Design review of a minibinder against phosphinothricin N-acetyltransferase

The target was phosphinothricin N-acetyltransferase, an enzyme of the kind that inactivates the herbicide phosphinothricin by acetylating it. Its binding site combined a largely hydrophobic helical surface with neighbouring strands and loops that offered polar side chains and backbone groups.

Target sequence: MKILLSPMEKGDARQIMDIFNYYIENSFAAYPEHALPDDFFDMLLILSSGYPTVAARTEDGVVTGFGLLRPYNPLPAFFKTAEITYFLKPGFTGQGIGKAILDYLLDMGKEKGINAVLANVSSLNEESIAFHLKNGFSECGRFREVGQKKGQVFDVIYFQRLL

Starting binder, 93 residues: GDEEIDKVIEEIVDIIENFDDEEEIYFLSKKIFRKFAKESDIETIVKFLKKLLKKREKLVEENEGKNKKFFKRFFEVFKFLLNIFFDDYVSSN

In silico complex, binder last:
């Protein structure tokens, strides 16, 4: 199966929001408990404006994952630090697509002059924790018991990668 | 409700109009937004963000695209509040 990576586009809205809403409703990988409307996609584009985005698509147009960088802080002292957000379509994990999305975003971020990338991960998302450690991130902070979803309390862990 | 949303929007616009220091603008805008968001559900916060963006677009049209510095700053404050919303209420990995 061939996966093509290129920037997120308006035509991706339904498929990207379907992926995002899956994790919203079925996991601790996103914090809302209820689905967001499809037009929230426009806010994802605004959020990442001036920063790299990516959709991973099959040749027949299935979006298998997406990701974006976004600002850490708008003040000039922090311009070279970004946060990363990305998700895979259910059923497409474990096939190297996550690493491909990450590598794409980090390469494009480096060309933009980004020096550091931060990812936040729920302590209940063991697969994501392992993925970040395997892919060159290090834990740089842990906020204990600051999150709650579906009656479960969790920590927020920050991972860092210097580029 | 809508009246509270419009009131908060007016406070943020006032901050952008009347302060010169970027750090102070971000600090005050964040404080107002977080107070509002803490008392609101996610649907209401999304409605607020949509209305804030529309407010900027309406003001741009009314000023025929003049005052570029103000409208650039408004957009950057909007992105900042959207990013706070995303961090506080939406995003993990």

In the starting model, the binder's helix 4 supplied most of the interface. Its F78, L82, F85 and F86 lay against a patch formed by target F20, F40, M43, L44, I46 and L47, while its N83 and D87 both engaged target R70. Helices 2 and 3 and the C-terminal loop made the remaining contacts.

All structures and changes in binding described here came from computation, not experiment. Each step was built on and compared with the parent sequence, meaning the best design up to that point.

Step 1, K50Y/F86E, ranked worse than the starting design. On binder helix 3, K50 had formed a salt bridge with target D39, which the tyrosine exchanged for hydrogen bonds to the backbone of target D39 and F40. On helix 4, F86 had nestled among target F20, F40, L44 and L47. The glutamate kept only L47 of these, leaning on target R70 and hydrogen bonding to target T85 instead. A charge in that hydrophobic pocket was a plausible cost, but so was the lost salt bridge.

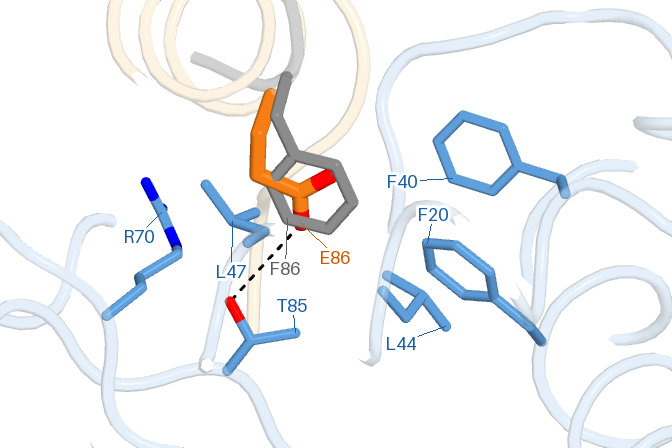
Binder substitution F86E near target F20, F40, L44, L47, R70 and T85, with the old side chain in gray, the new one in orange and target residues in blue. Here and below, any dashes link polar atoms that lie close in one sampled model; the text follows the consensus of the predictions, so the two can differ.

Step 2 made E23Q/Y26F on helix 2 and left the ranking about the same. Binder position 23 still touched target L75, and position 26 still rested on target P74 and L75. Neither the charge nor the hydroxyl appeared necessary against this nonpolar loop. The starting design remained the parent sequence.

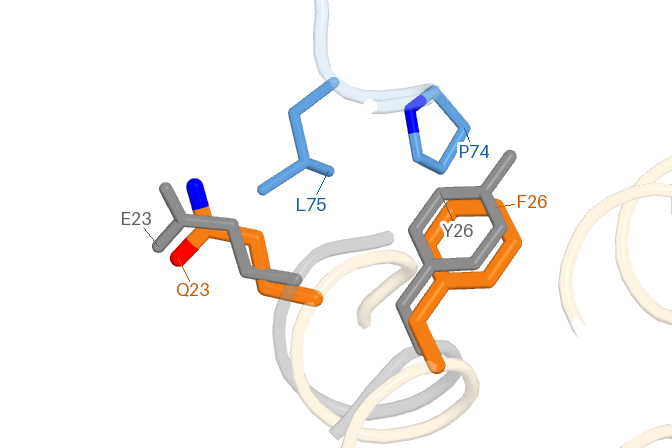
Binder substitutions E23Q and Y26F beside target P74 and L75.

In step 3, K50R/K79R was expected to help, and it became the parent sequence. Binder R50 preserved the salt bridge to target D39. On helix 4, R79 gave up the lysine's hydrogen bond to the side chain of target S49, kept the one to its backbone, and added packing against target L47 and P71. Farther along, binder Y89 gained contacts with target Y31 and P32, and binder S91 bonded to the backbone of target A29. Arginine's longer reach and flat end group may have suited position 79, although neither substitution was tested alone.

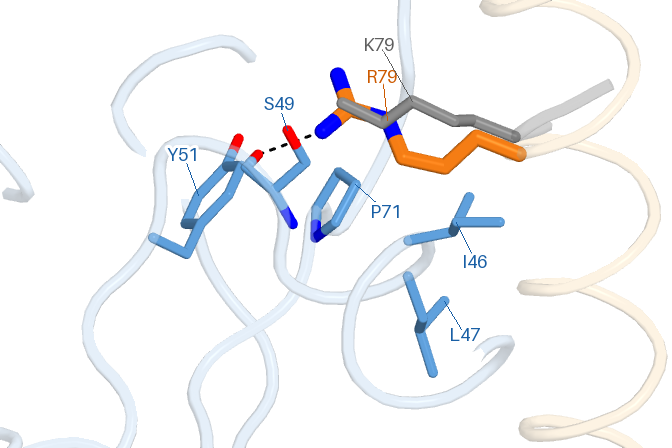
Binder substitution K79R with target I46, L47, S49, Y51 and P71.

Step 4, S91E in the C-terminal loop, made no clear difference to the ranking and was set aside. The serine had hydrogen bonded to the backbone of target A29 and touched target N120. The glutamate instead lay against target S122 and bonded to target N125, apparently trading one set of polar contacts for another of similar value.

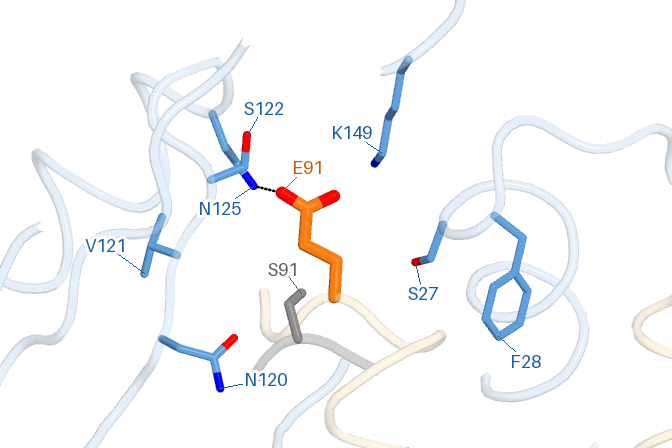
Binder substitution S91E among target S27, F28, N120, V121, S122, N125 and K149.

Step 5 introduced F78W/Y89K, both on helix 4, and was expected to hurt. The larger ring at binder position 78 found no partner beyond target I46. Binder Y89 had packed against target P32 and shared a backbone hydrogen bond with target Y31, whereas the lysine only grazed them. Weaker contact at the end of the helix could explain the decline, though a cost from the tryptophan could not be excluded.

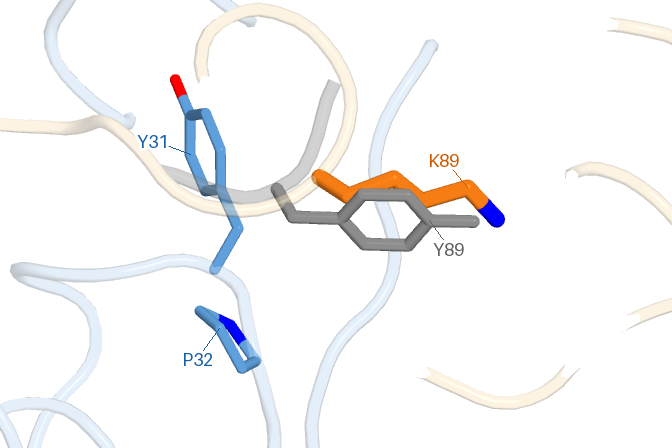
Binder substitution Y89K next to target Y31 and P32.

With F85Y/Y89H, step 6 ranked worse than the parent sequence. Binder F85 had packed against target F40, but the tyrosine held no stable contact, perhaps because its hydroxyl was poorly suited to that nonpolar surface. The histidine lost the contacts with target Y31 and P32 and merely brushed target A30. Either loss could have mattered.

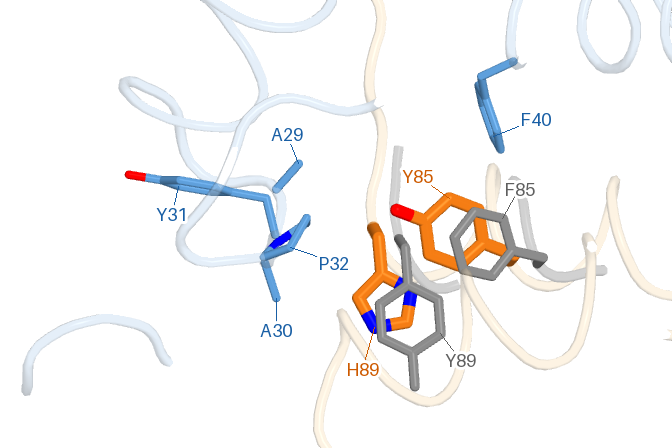
Binder substitutions F85Y and Y89H with target A29, A30, Y31, P32 and F40.

Step 7 tested Y89M alone, which ranked better and was carried forward. Where the tyrosine had lain along target Y31 and P32, the methionine reached into a hydrophobic cluster of target F20, I24, F28 and L36. The binder also shifted on the target, bringing its I42 onto target Y31 and its F86 away from target F40 and against R70. A flexible, nonpolar side chain probably fitted this cluster in a way that tyrosine, lysine and histidine did not.

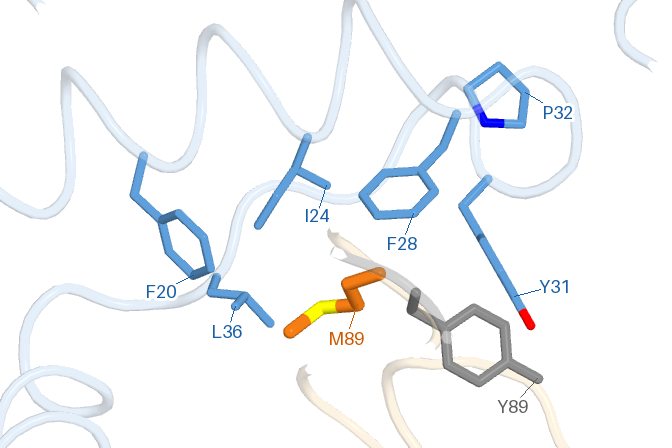
Binder substitution Y89M among target F20, I24, F28, Y31, P32 and L36.

Step 8, N83W/F86W on helix 4, ranked far worse. Binder N83 had hydrogen bonded to target R70 and to the backbone of target P71. W83 kept the backbone bond and spread over target Y72, N73 and P74, but lost the bond to R70. Binder W86 retained the phenylalanine's partners and added target F40. The binder moved, and helix 2 lost its contacts with target P74 and L75, suggesting that the two bulky rings could not be accommodated without displacing other parts of the interface.

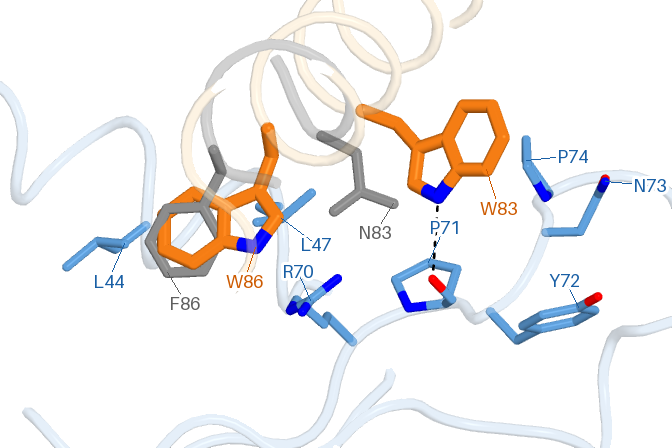
Binder substitutions N83W and F86W with target L44, L47 and R70 through P74.

The pair in step 9, F78R/D87E, was expected to hurt a great deal. Binder F78 had covered target I46, while the arginine made no lasting contact. Binder E87 kept the salt bridge to target R70 and added a hydrogen bond to target Y158, but remained near the like charge of target E83. Binder V46, L82 and M89 also lost some hydrophobic packing. Removing a ring from the nonpolar face may have loosened it, although the longer acid could also have disturbed the fit.

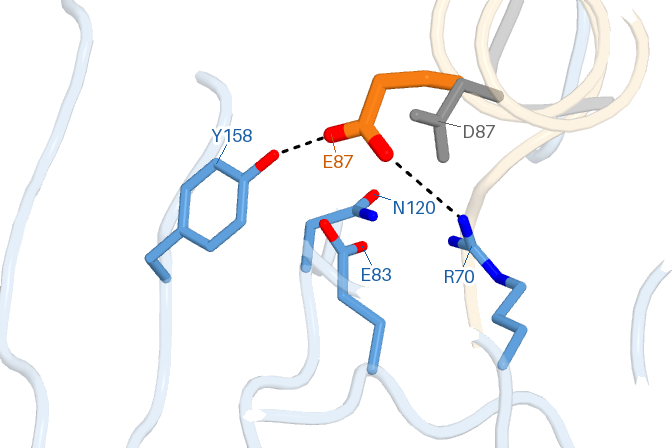
Binder substitution D87E near target R70, E83, N120 and Y158.

Step 10 combined V46L/S91E, ranked better and gave the next parent sequence. On binder helix 3, valine had reached only target F40, whereas leucine also met target L36 and P37. Binder S91 had by now only faint contact with the target, and the glutamate supplied a hydrogen bond to target N125. The neutral result of S91E in step 4 pointed toward the leucine's broader packing as the cause. However, the binder had shifted since then, so the glutamate may have contributed too.

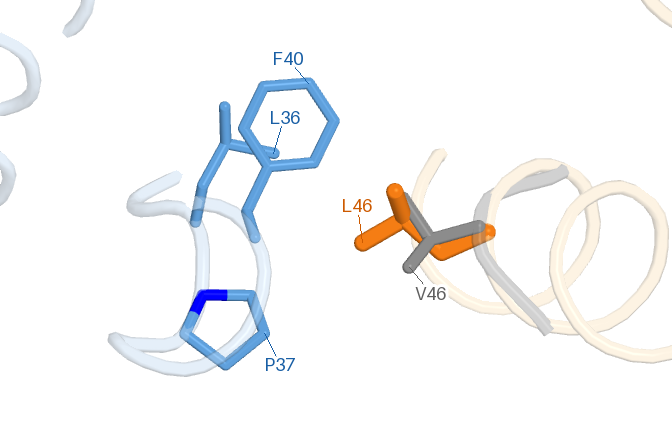
Binder substitution V46L beside target L36, P37 and F40.

For S92P, in step 11, the ranking was essentially unchanged, and the parent sequence was kept. This loop serine had hydrogen bonded to the backbone of target N120. Proline could not donate that bond but packed against target N120, V121, S122 and V156, which seemed to make up for it.

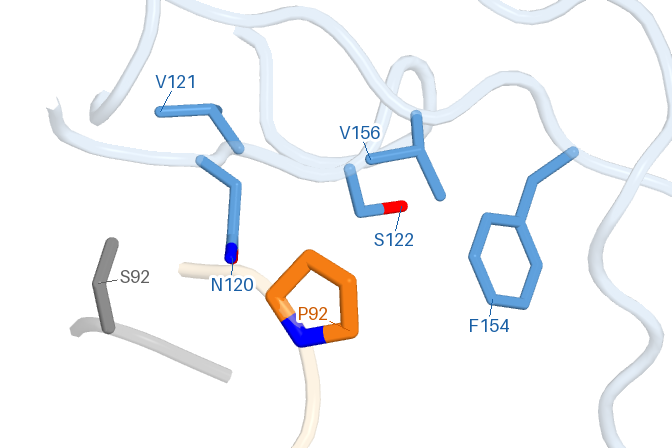
Binder substitution S92P with target N120, V121, S122, F154 and V156, the old binder superimposed on the new pose.

Step 12 made L53H/F86W and ranked much worse. On binder helix 3, the histidine packed against target I46, which the leucine had hardly reached. Binder W86 kept the existing pocket contacts and added a hydrogen bond to target T85. Elsewhere, however, binder I42 came away from target Y31 and H34, and binder M89 from target I24. The local contacts did not explain the drop, though the distant losses were consistent with a larger ring unseating the binder.

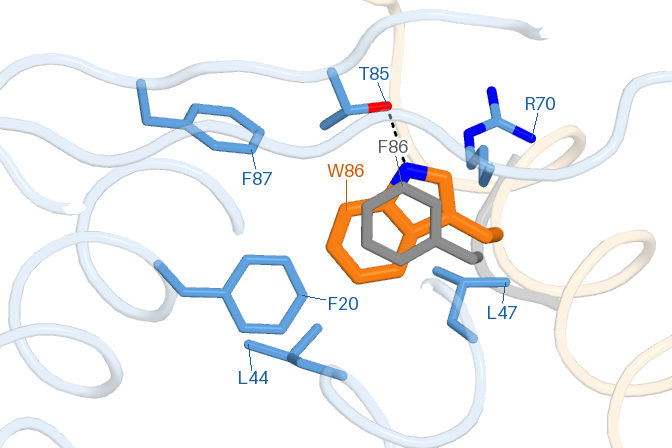
Binder substitution F86W among target F20, L44, L47, R70, T85 and F87.

In step 13, L46I/S92P was expected neither to help nor to hurt, and it was not retained. The isoleucine held target L36 and F40 but not P37. The proline again replaced a hydrogen bond with packing around target N120, and binder E91 gained a salt bridge to target K149. Because S92P alone had been neutral, isoleucine appeared to serve about as well as leucine at position 46.

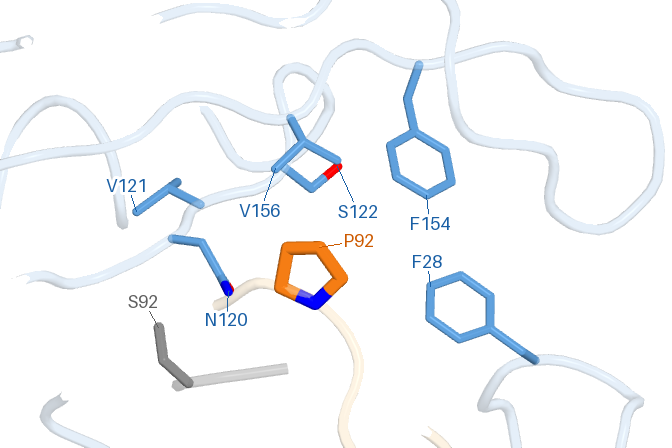
Binder substitution S92P with target F28, N120, V121, S122, F154 and V156, the old binder overlaid on the new pose.

L82V/F86W, in step 14, ranked far worse than the parent sequence. Binder L82 had spanned target F40, M43, I46 and L47, and the shorter valine reached only M43. Binder W86 bonded to target T85 and touched target F40, while contacts with target H34 and I24 were again lost. Thinner packing, valine's lower preference for helices and the tryptophan's bulk were all possible causes.

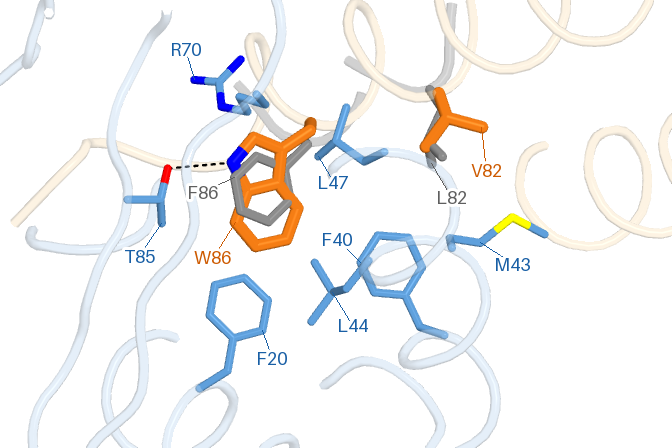
Binder substitutions L82V and F86W with target F20, F40, M43, L44, L47, R70 and T85.

Step 15, N83W/V90I, was expected to hurt considerably. As in step 8, binder W83 lay along target Y72, N73 and P74 at the expense of the hydrogen bond to target R70. In the binder's loop, I90 kept target F20 but exchanged target F87 for P32. Binder Y26 and I42 also lost packing. The shared tryptophan made position 83 the likelier source of trouble, though it was never changed alone.

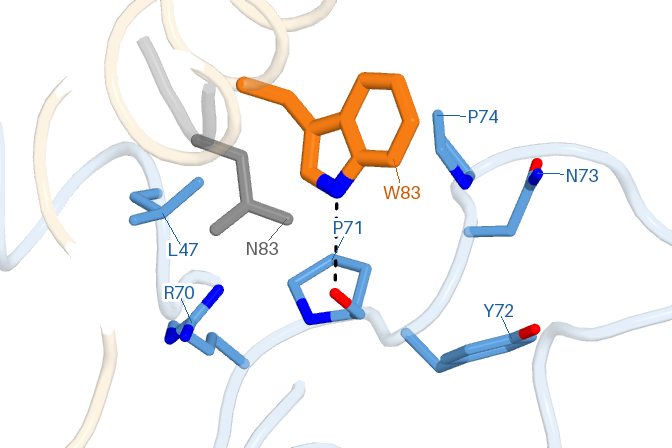
Binder substitution N83W beside target L47 and R70 through P74.

The best design overall was the one from step 10, carrying V46L/K50R/K79R/Y89M/S91E. It ranked far better than the start, and its interface was predicted with confidence.

Final binder: GDEEIDKVIEEIVDIIENFDDEEEIYFLSKKIFRKFAKESDIETILKFLRKLLKKREKLVEENEGKNKKFFKRFFEVFRFLLNIFFDDMVESN

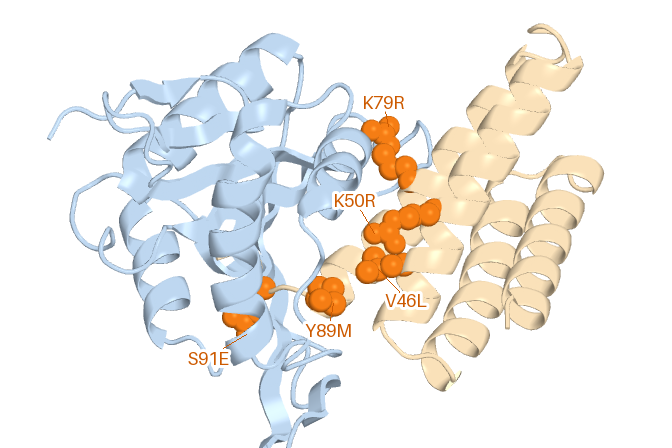
The whole final complex, with the target in pale blue, the binder in pale orange and the side chains that differ from the start as orange spheres.

Taken together, the predictions favored a closely fitted hydrophobic face on binder helix 4, with F78, L82, F85 and F86 covering the target patch around F20, F40, M43, I46 and L47. They favored extending that face with methionine at binder position 89, the only gain traced to a single substitution, which finally lay against target I24, Y31 and L36. Leucine or isoleucine suited binder position 46. Around this core, the best design kept polar anchors: binder R50 to target D39, binder R79 to the backbone of target S49, and binder N83 and D87 to target R70. Binder positions 23, 26, 91 and 92 tolerated the substitutions tried.

The predictions disfavored designs with charged or more polar side chains on the hydrophobic face, a shorter side chain at position 82, or tryptophan at position 78, 83 or 86. Those warnings all came from paired substitutions, but every design with W83 or W86 ranked far worse, even though the larger ring made new contacts of its own.